Biochemist: The target is ribonuclease P protein component from a Patescibacteria bacterium: MLKKINIIRLKKEFEEIRTRGEIHQSPIFGLVTLDIRSEGESRFGFVISKKISKKAVVRNKIRRLLAESVRVNLKNIKKGYLVLFLVKKEIIGMKFGEVETEVKRMFERMGIKKQEKRLGVEG

The starting nanobody, numbered sequentially, is: QVQLVESGGGSVQAGGSLRLSCAASGYTSNIFEIAWFRQAPGKGDERVAVIIIDYDIMNYADSVKGRFTISQDNAKNTVYLQMNSLKPEDTALYYCASSSFDRSGEEYTNWGQGTQVTVSS

Predicted structure:
Amino acid sequence: MLKKINIIRLKKEFEEIRTRGEIHQSPIFGLVTLDIRSEGESRFGFVISKKISKKAVVRNKIRRLLAESVRVNLKNIKKGYLVLFLVKKEIIGMKFGEVETEVKRMFERMGIKKQEKRLGVEG
Amino acid sequence: QVQLVESGGGSVQAGGSLRLSCAASGYTSNIFEIAWFRQAPGKGDERVAVIIIDYDIMNYADSVKGRFTISQDNAKNTVYLQMNSLKPEDTALYYCASSSFDRSGEEYTNWGQGTQVTVSS
């Protein structure tokens, strides 16, 4: 589970990202990102419309997959960002590895991933 | 399928305002986002504004920030582009495009025909 400090919770944060955020697209979600020029922890939100599924259990499963994808990669993510995930139907039925791969790809493309610290090849 | 029809274009002097409309019909419940693009003479396409319908999340190109406002009226399935403080360089064919919740790998699946905006000095 993502810690409370890494979750978008304030109305002000949602308003800022809603009006100032940069929108990026992937096949399975849209991402809205905002660099708030802060040394504070990056914060994440996960929005799953009822259009994705009318079943709350399905929406909660998707939310947990995305949140876990962020959690396991959190140390590799720059600080000072607000990031909002807007889910598309193509995510339904995807496995964790597939979701995590796309989350990592998008974080790198958007430039919010820290540099790799490893030297040499690892299998 | 989704159809998009633009209206509200025309001629206006610099400093003036116009309001464009993008009316959506068909399977509008599957629309994820609507974007306004413009094609100016001798230039490539530019996405000037985007609204993510269900979330009311908006984004603008730097060239139009503070002057253009995208909005929606969900009851009418219509998205608006309010264009204020217009400049001659805003002269272009303006058209809207939509993406869907259902389509993987495609950014925009439906395109309108466009409406001409001409801003004179």

Structural biologist: Every structure and outcome here comes from prediction, not from laboratory measurement.

Biochemist: What does E33T+D102S+E106D do to the nanobody?

Structural biologist: In CDR1, E33 hydrogen-bonds to target Q25. In CDR3, D102 grazes target K89 and E90, while E106 has no lasting contact. The mutant ranks higher and becomes the reference. T33 only brushes Q25, but binder F32 gains target Q25 and G30 while leaving L86. Shorter side chains may let the loops resettle, though no replacement is isolated.

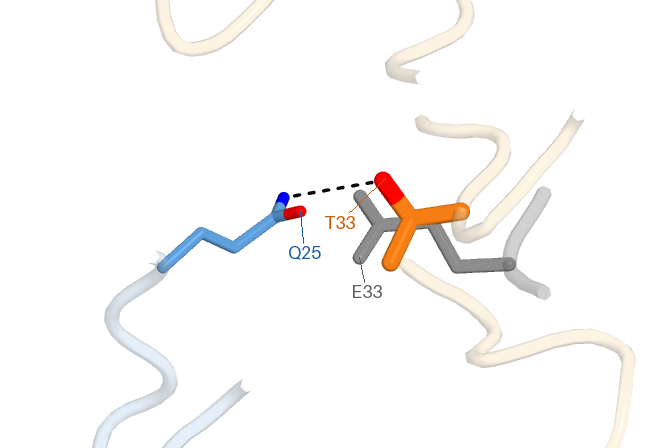
E33T near target Q25, with the old side chain gray, the new one orange and target residues blue. These views use one predicted model apiece and draw its polar contacts as dashes; the text counts only contacts that most of the models share.

Biochemist: And F32L+D54H+F101I?

Structural biologist: F32 rests against target Q25, G30 and K88, D54 in CDR2 forms a salt bridge with target K51, and F101 meets target P27. The calculation strongly disfavors this mutant, finding no reliable placement. Losing two aromatic rings and a charge pair may be too much.

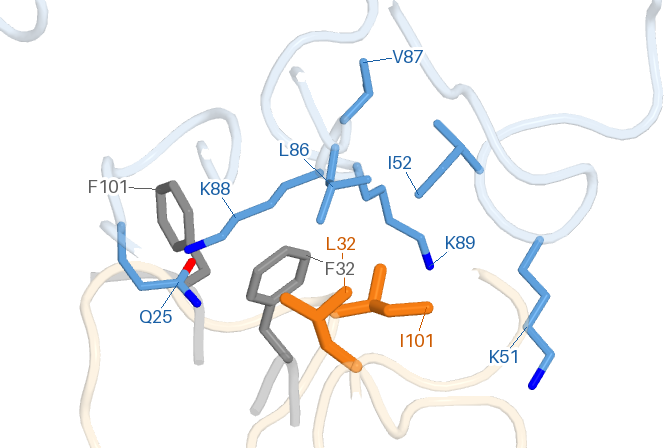
F32L and F101I, with target residues including Q25, L86 and K88.

Biochemist: What about I52V alone?

Structural biologist: This CDR2 isoleucine lies against target I23 and L86. The ranking is essentially unchanged, so the reference stays. Valine reaches both residues, suggesting that this hydrophobic patch tolerates one carbon fewer.

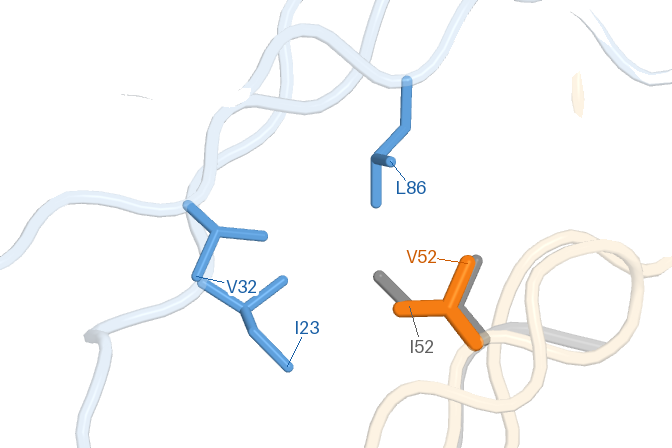
I52V beside target I23, V32 and L86.

Biochemist: How does F32Y+S99R+F101I fare?

Structural biologist: F32 and F101 sit as before, and S99 in CDR3 hydrogen-bonds to target Q25. Predicted binding is much weaker, with no trustworthy arrangement. Tyrosine and arginine might both crowd the area around Q25.

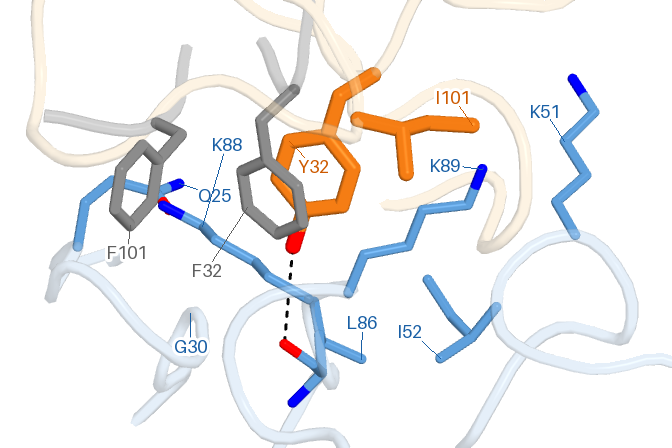
F32Y and F101I, with target residues including Q25, G30 and K88.

Biochemist: Take Y55F+F101L+E107D.

Structural biologist: Y55 in CDR2 contacts target V47, S49 and L86 and hydrogen-bonds to the backbone of V47, S49 and V87. F101 meets target P27, and E107 skims target I23 and Q25. This ranks lower. F55 retains V47 and L86 but no hydrogen bonds, L101 leaves P27, and D107 loses touch. The missing hydroxyl is one plausible cause.

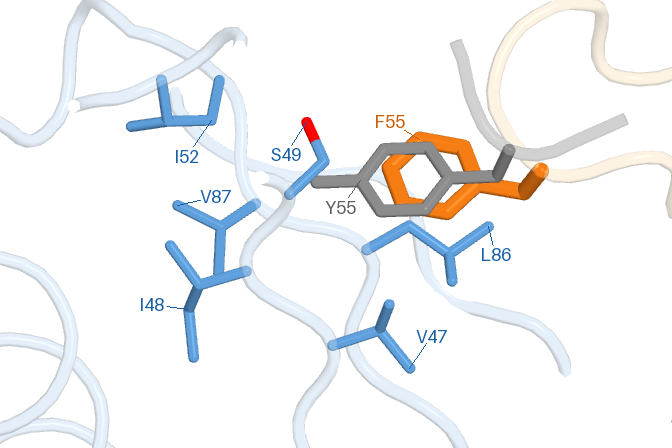
Y55F, with target residues including V47, S49 and V87.

Biochemist: And Y55F+I57F+D106R?

Structural biologist: Y55 has those same partners, I57 in CDR2 leans on target R18 and L86, and D106 is free. The modelled interaction gets weaker. F57 trades L86 for target V32 and L84, R106 finds no partner, and F55 again lacks the hydrogen bonds, which may matter.

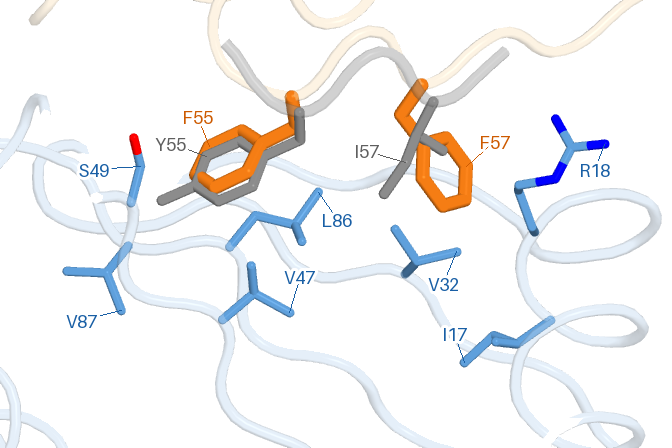
Y55F and I57F, with target residues including R18, V32 and L86.

Biochemist: What happens with S102F?

Structural biologist: S102 just reaches target P27. The replacement is expected to reduce affinity. Phenylalanine makes no persistent contact, so the interface offers little explanation; an exposed hydrophobic ring may suit the loop poorly.

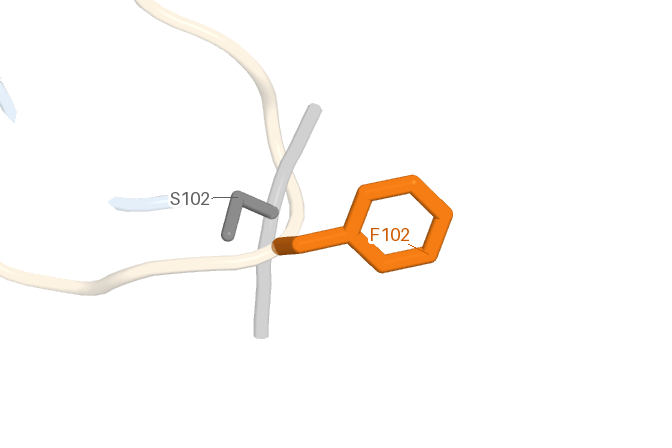
S102F, with no target residue close enough to draw.

Biochemist: How about F32T+T33Y+I52L?

Structural biologist: F32 covers target Q25, G30 and K88, T33 brushes Q25, and I52 meets target I23 and L86. The mutant ranks far lower and has no dependable docking position. Removing the ring at 32 could be responsible, as could adding bulk next door.

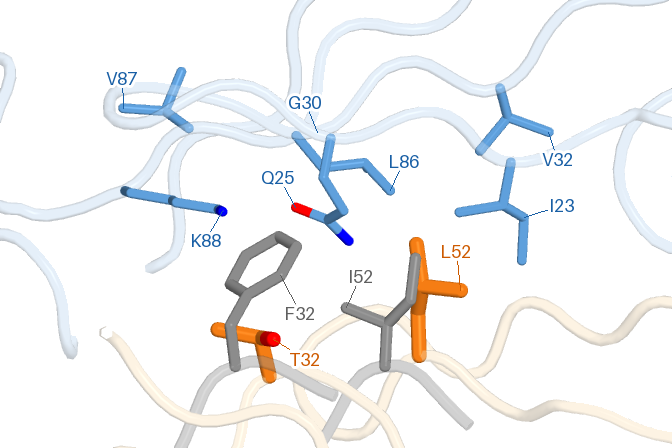
I52L and F32T, with target residues including I23, Q25 and L86.

Biochemist: And I52M+Y55F+I57F?

Structural biologist: All three CDR2 residues touch target L86, with I52 also on target I23, I57 on R18 and Y55 bonded to the target backbone. The mutant is predicted to bind more weakly. Nonpolar contacts survive and F57 adds target L84, but those hydrogen bonds vanish. Every Y55F mutant so far shares that loss, although each carries other replacements.

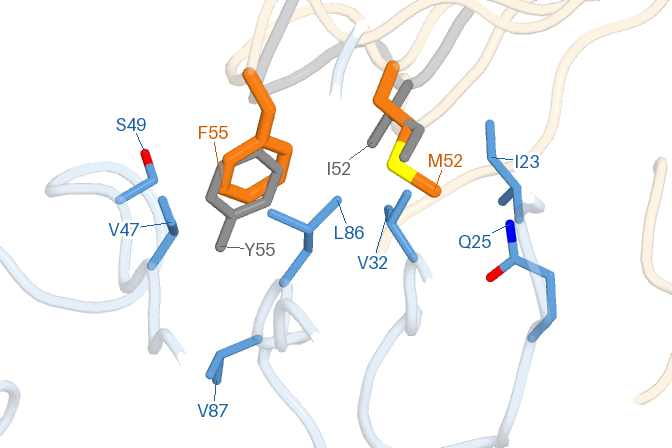
Y55F and I52M, with target residues including I23, V47 and L86.

Biochemist: What comes of D54G+S100H+F101E?

Structural biologist: D54 pairs with target K51, S100 grazes target K88, and F101 meets target P27. The modelled interaction gets much stronger, making this the reference. G54 gives up K51, but the H100 backbone hydrogen-bonds to target Q25, and E101 lies along K88, bonding through its own backbone. Binder D56 gains a salt bridge to target R18, while Y55 loses its bond to target V87. Glutamate plausibly suits this lysine-rich area, but credit belongs to the set.

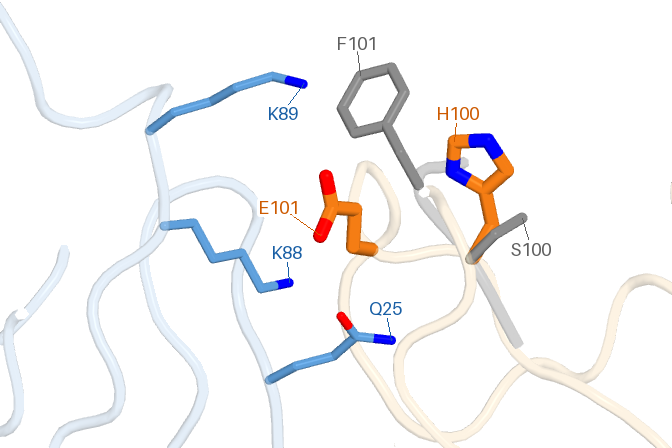
F101E and S100H near target Q25, K88 and K89, with the old binder laid onto the new pose.

Biochemist: What about S99E+H100G+G105L?

Structural biologist: S99 skims target Q25, while H100 and G105 both bond to it through their backbones. This is heavily disfavored by the calculation. E99 forms a salt bridge with target K88, but the nanobody shifts, both backbone links go, and M58 in CDR2 loses its bond to target R18. A new charge pair apparently cannot make up for them.

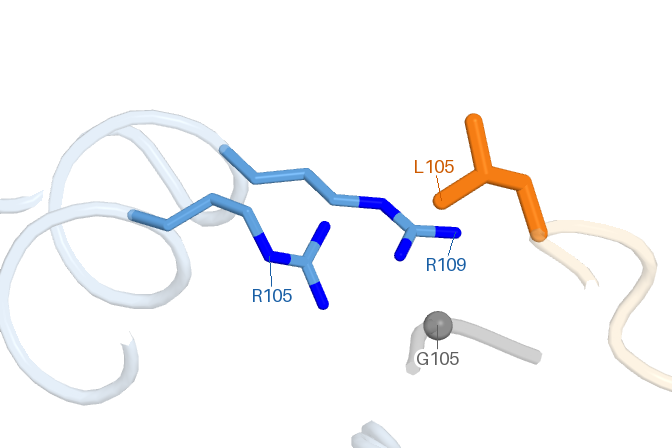
G105L near target R105 and R109, with the old binder laid onto the new pose.

Biochemist: And F32Y by itself?

Structural biologist: F32 now nestles against target I23, Q25 and G30. The mutant is predicted to bind far more weakly, and no convincing complex emerges. Only a hydroxyl is added, so the site probably lacks room or a polar partner for it.

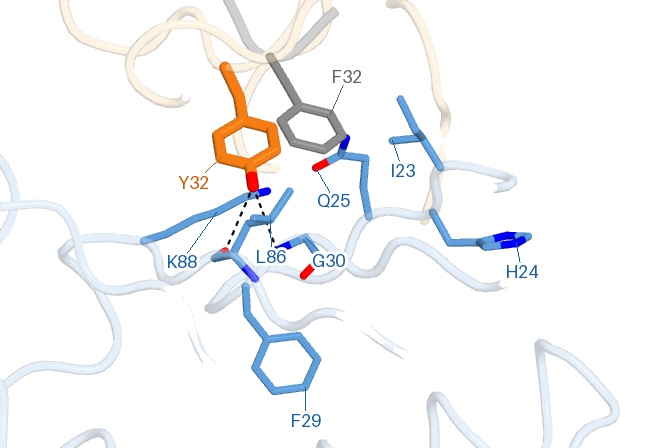
F32Y, with target residues including I23, Q25 and G30.

Biochemist: What does R103P do?

Structural biologist: R103 in CDR3 lightly touches target Q25, S26, P27 and K88. The ranking drops sharply. Proline only grazes P27, binder F32 loses target I23, and D56 loses its salt bridge to target R18. Restricting the loop's backbone may disturb the wider fit.

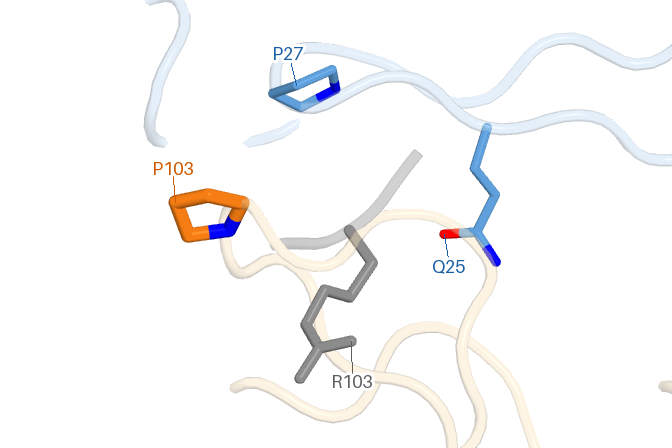
R103P beside target Q25 and P27.

Biochemist: And I52V+Y55I+S99P?

Structural biologist: I52 contacts target I23 and L86, Y55 contacts target V47 and L86, and S99 skims target Q25. The combination is expected to reduce affinity greatly. V52 keeps its partners, I55 loses V47, and P99 presses on Q25 while binder F32 loses its whole patch. Since I52V was neutral earlier, the other two are likelier causes.

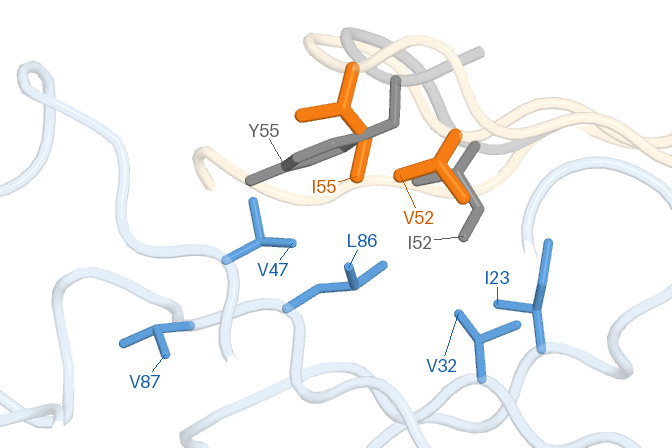
I52V and Y55I, with target residues including I23, V47 and L86.

Biochemist: How does D56Q+N59S+S102Y compare?

Structural biologist: In CDR2, D56 holds target R18 by a salt bridge and a backbone hydrogen bond, and N59 bonds to the backbone of target G21. S102 is free. The mutant ranks much lower. The nanobody shifts, with Q56 scarcely reaching R18, S59 on target I23 and Y102 on target K89. Those contacts probably cannot replace the lost polar anchors.

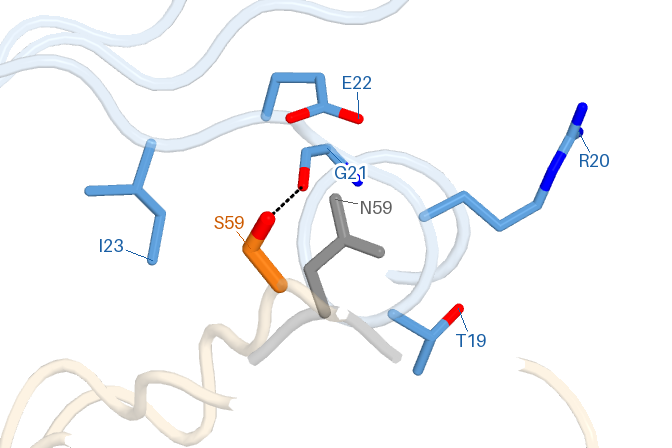
N59S beside target T19 through I23.

Biochemist: And S104G?

Structural biologist: S104 in CDR3 sits against target P27. The replacement is expected to enhance affinity and is carried forward. G104 touches the target only lightly, and binder G105 loses one bond to target Q25, but D106 now hydrogen-bonds to target H24. Glycine's flexibility may let the loop settle there.

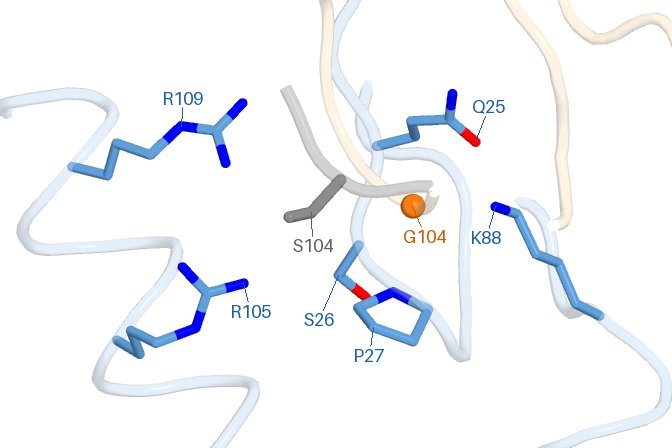
S104G, with target residues including Q25, P27 and K88.

Biochemist: Which design is best overall?

Structural biologist: That mutant, carrying E33T+D54G+S100H+F101E+D102S+S104G+E106D. It ranks far above the start, with a confidently predicted interface: QVQLVESGGGSVQAGGSLRLSCAASGYTSNIFTIAWFRQAPGKGDERVAVIIIGYDIMNYADSVKGRFTISQDNAKNTVYLQMNSLKPEDTALYYCASSHESRGGDEYTNWGQGTQVTVSS

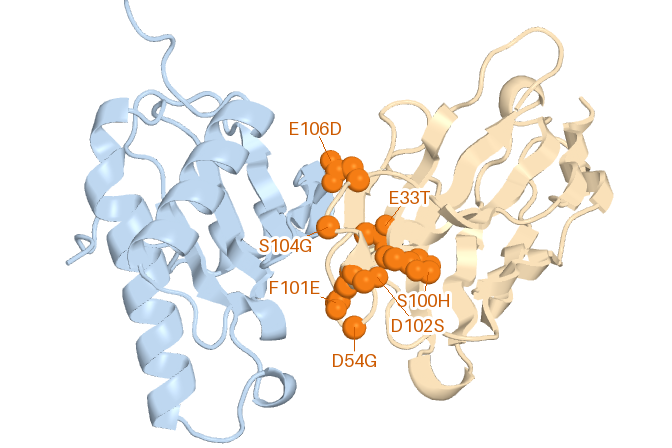
The final complex, target pale blue and binder pale orange, with side chains that differ from the start as orange spheres.

Biochemist: So what does this target want from a binder?

Structural biologist: The predictions favor a hydrophobic center with polar anchors around it. Phenylalanine at binder 32 covers target I23, H24, Q25 and G30. Aliphatic residues at 52 and 57, along with Y55, gather around target L86. Binder D56 and the M58 backbone hold target R18, and N59 bonds to target G21.

In CDR3, they favor backbone bonds from H100 and G105 to target Q25, E101 along target K88, glycine at 104, and D106 pairing with target H24 and R109. They disfavor tyrosine at 32, phenylalanine at 102 and proline at 103. Replacing Y55, D56, N59 or G105 also looks risky, though that evidence comes only from combined replacements.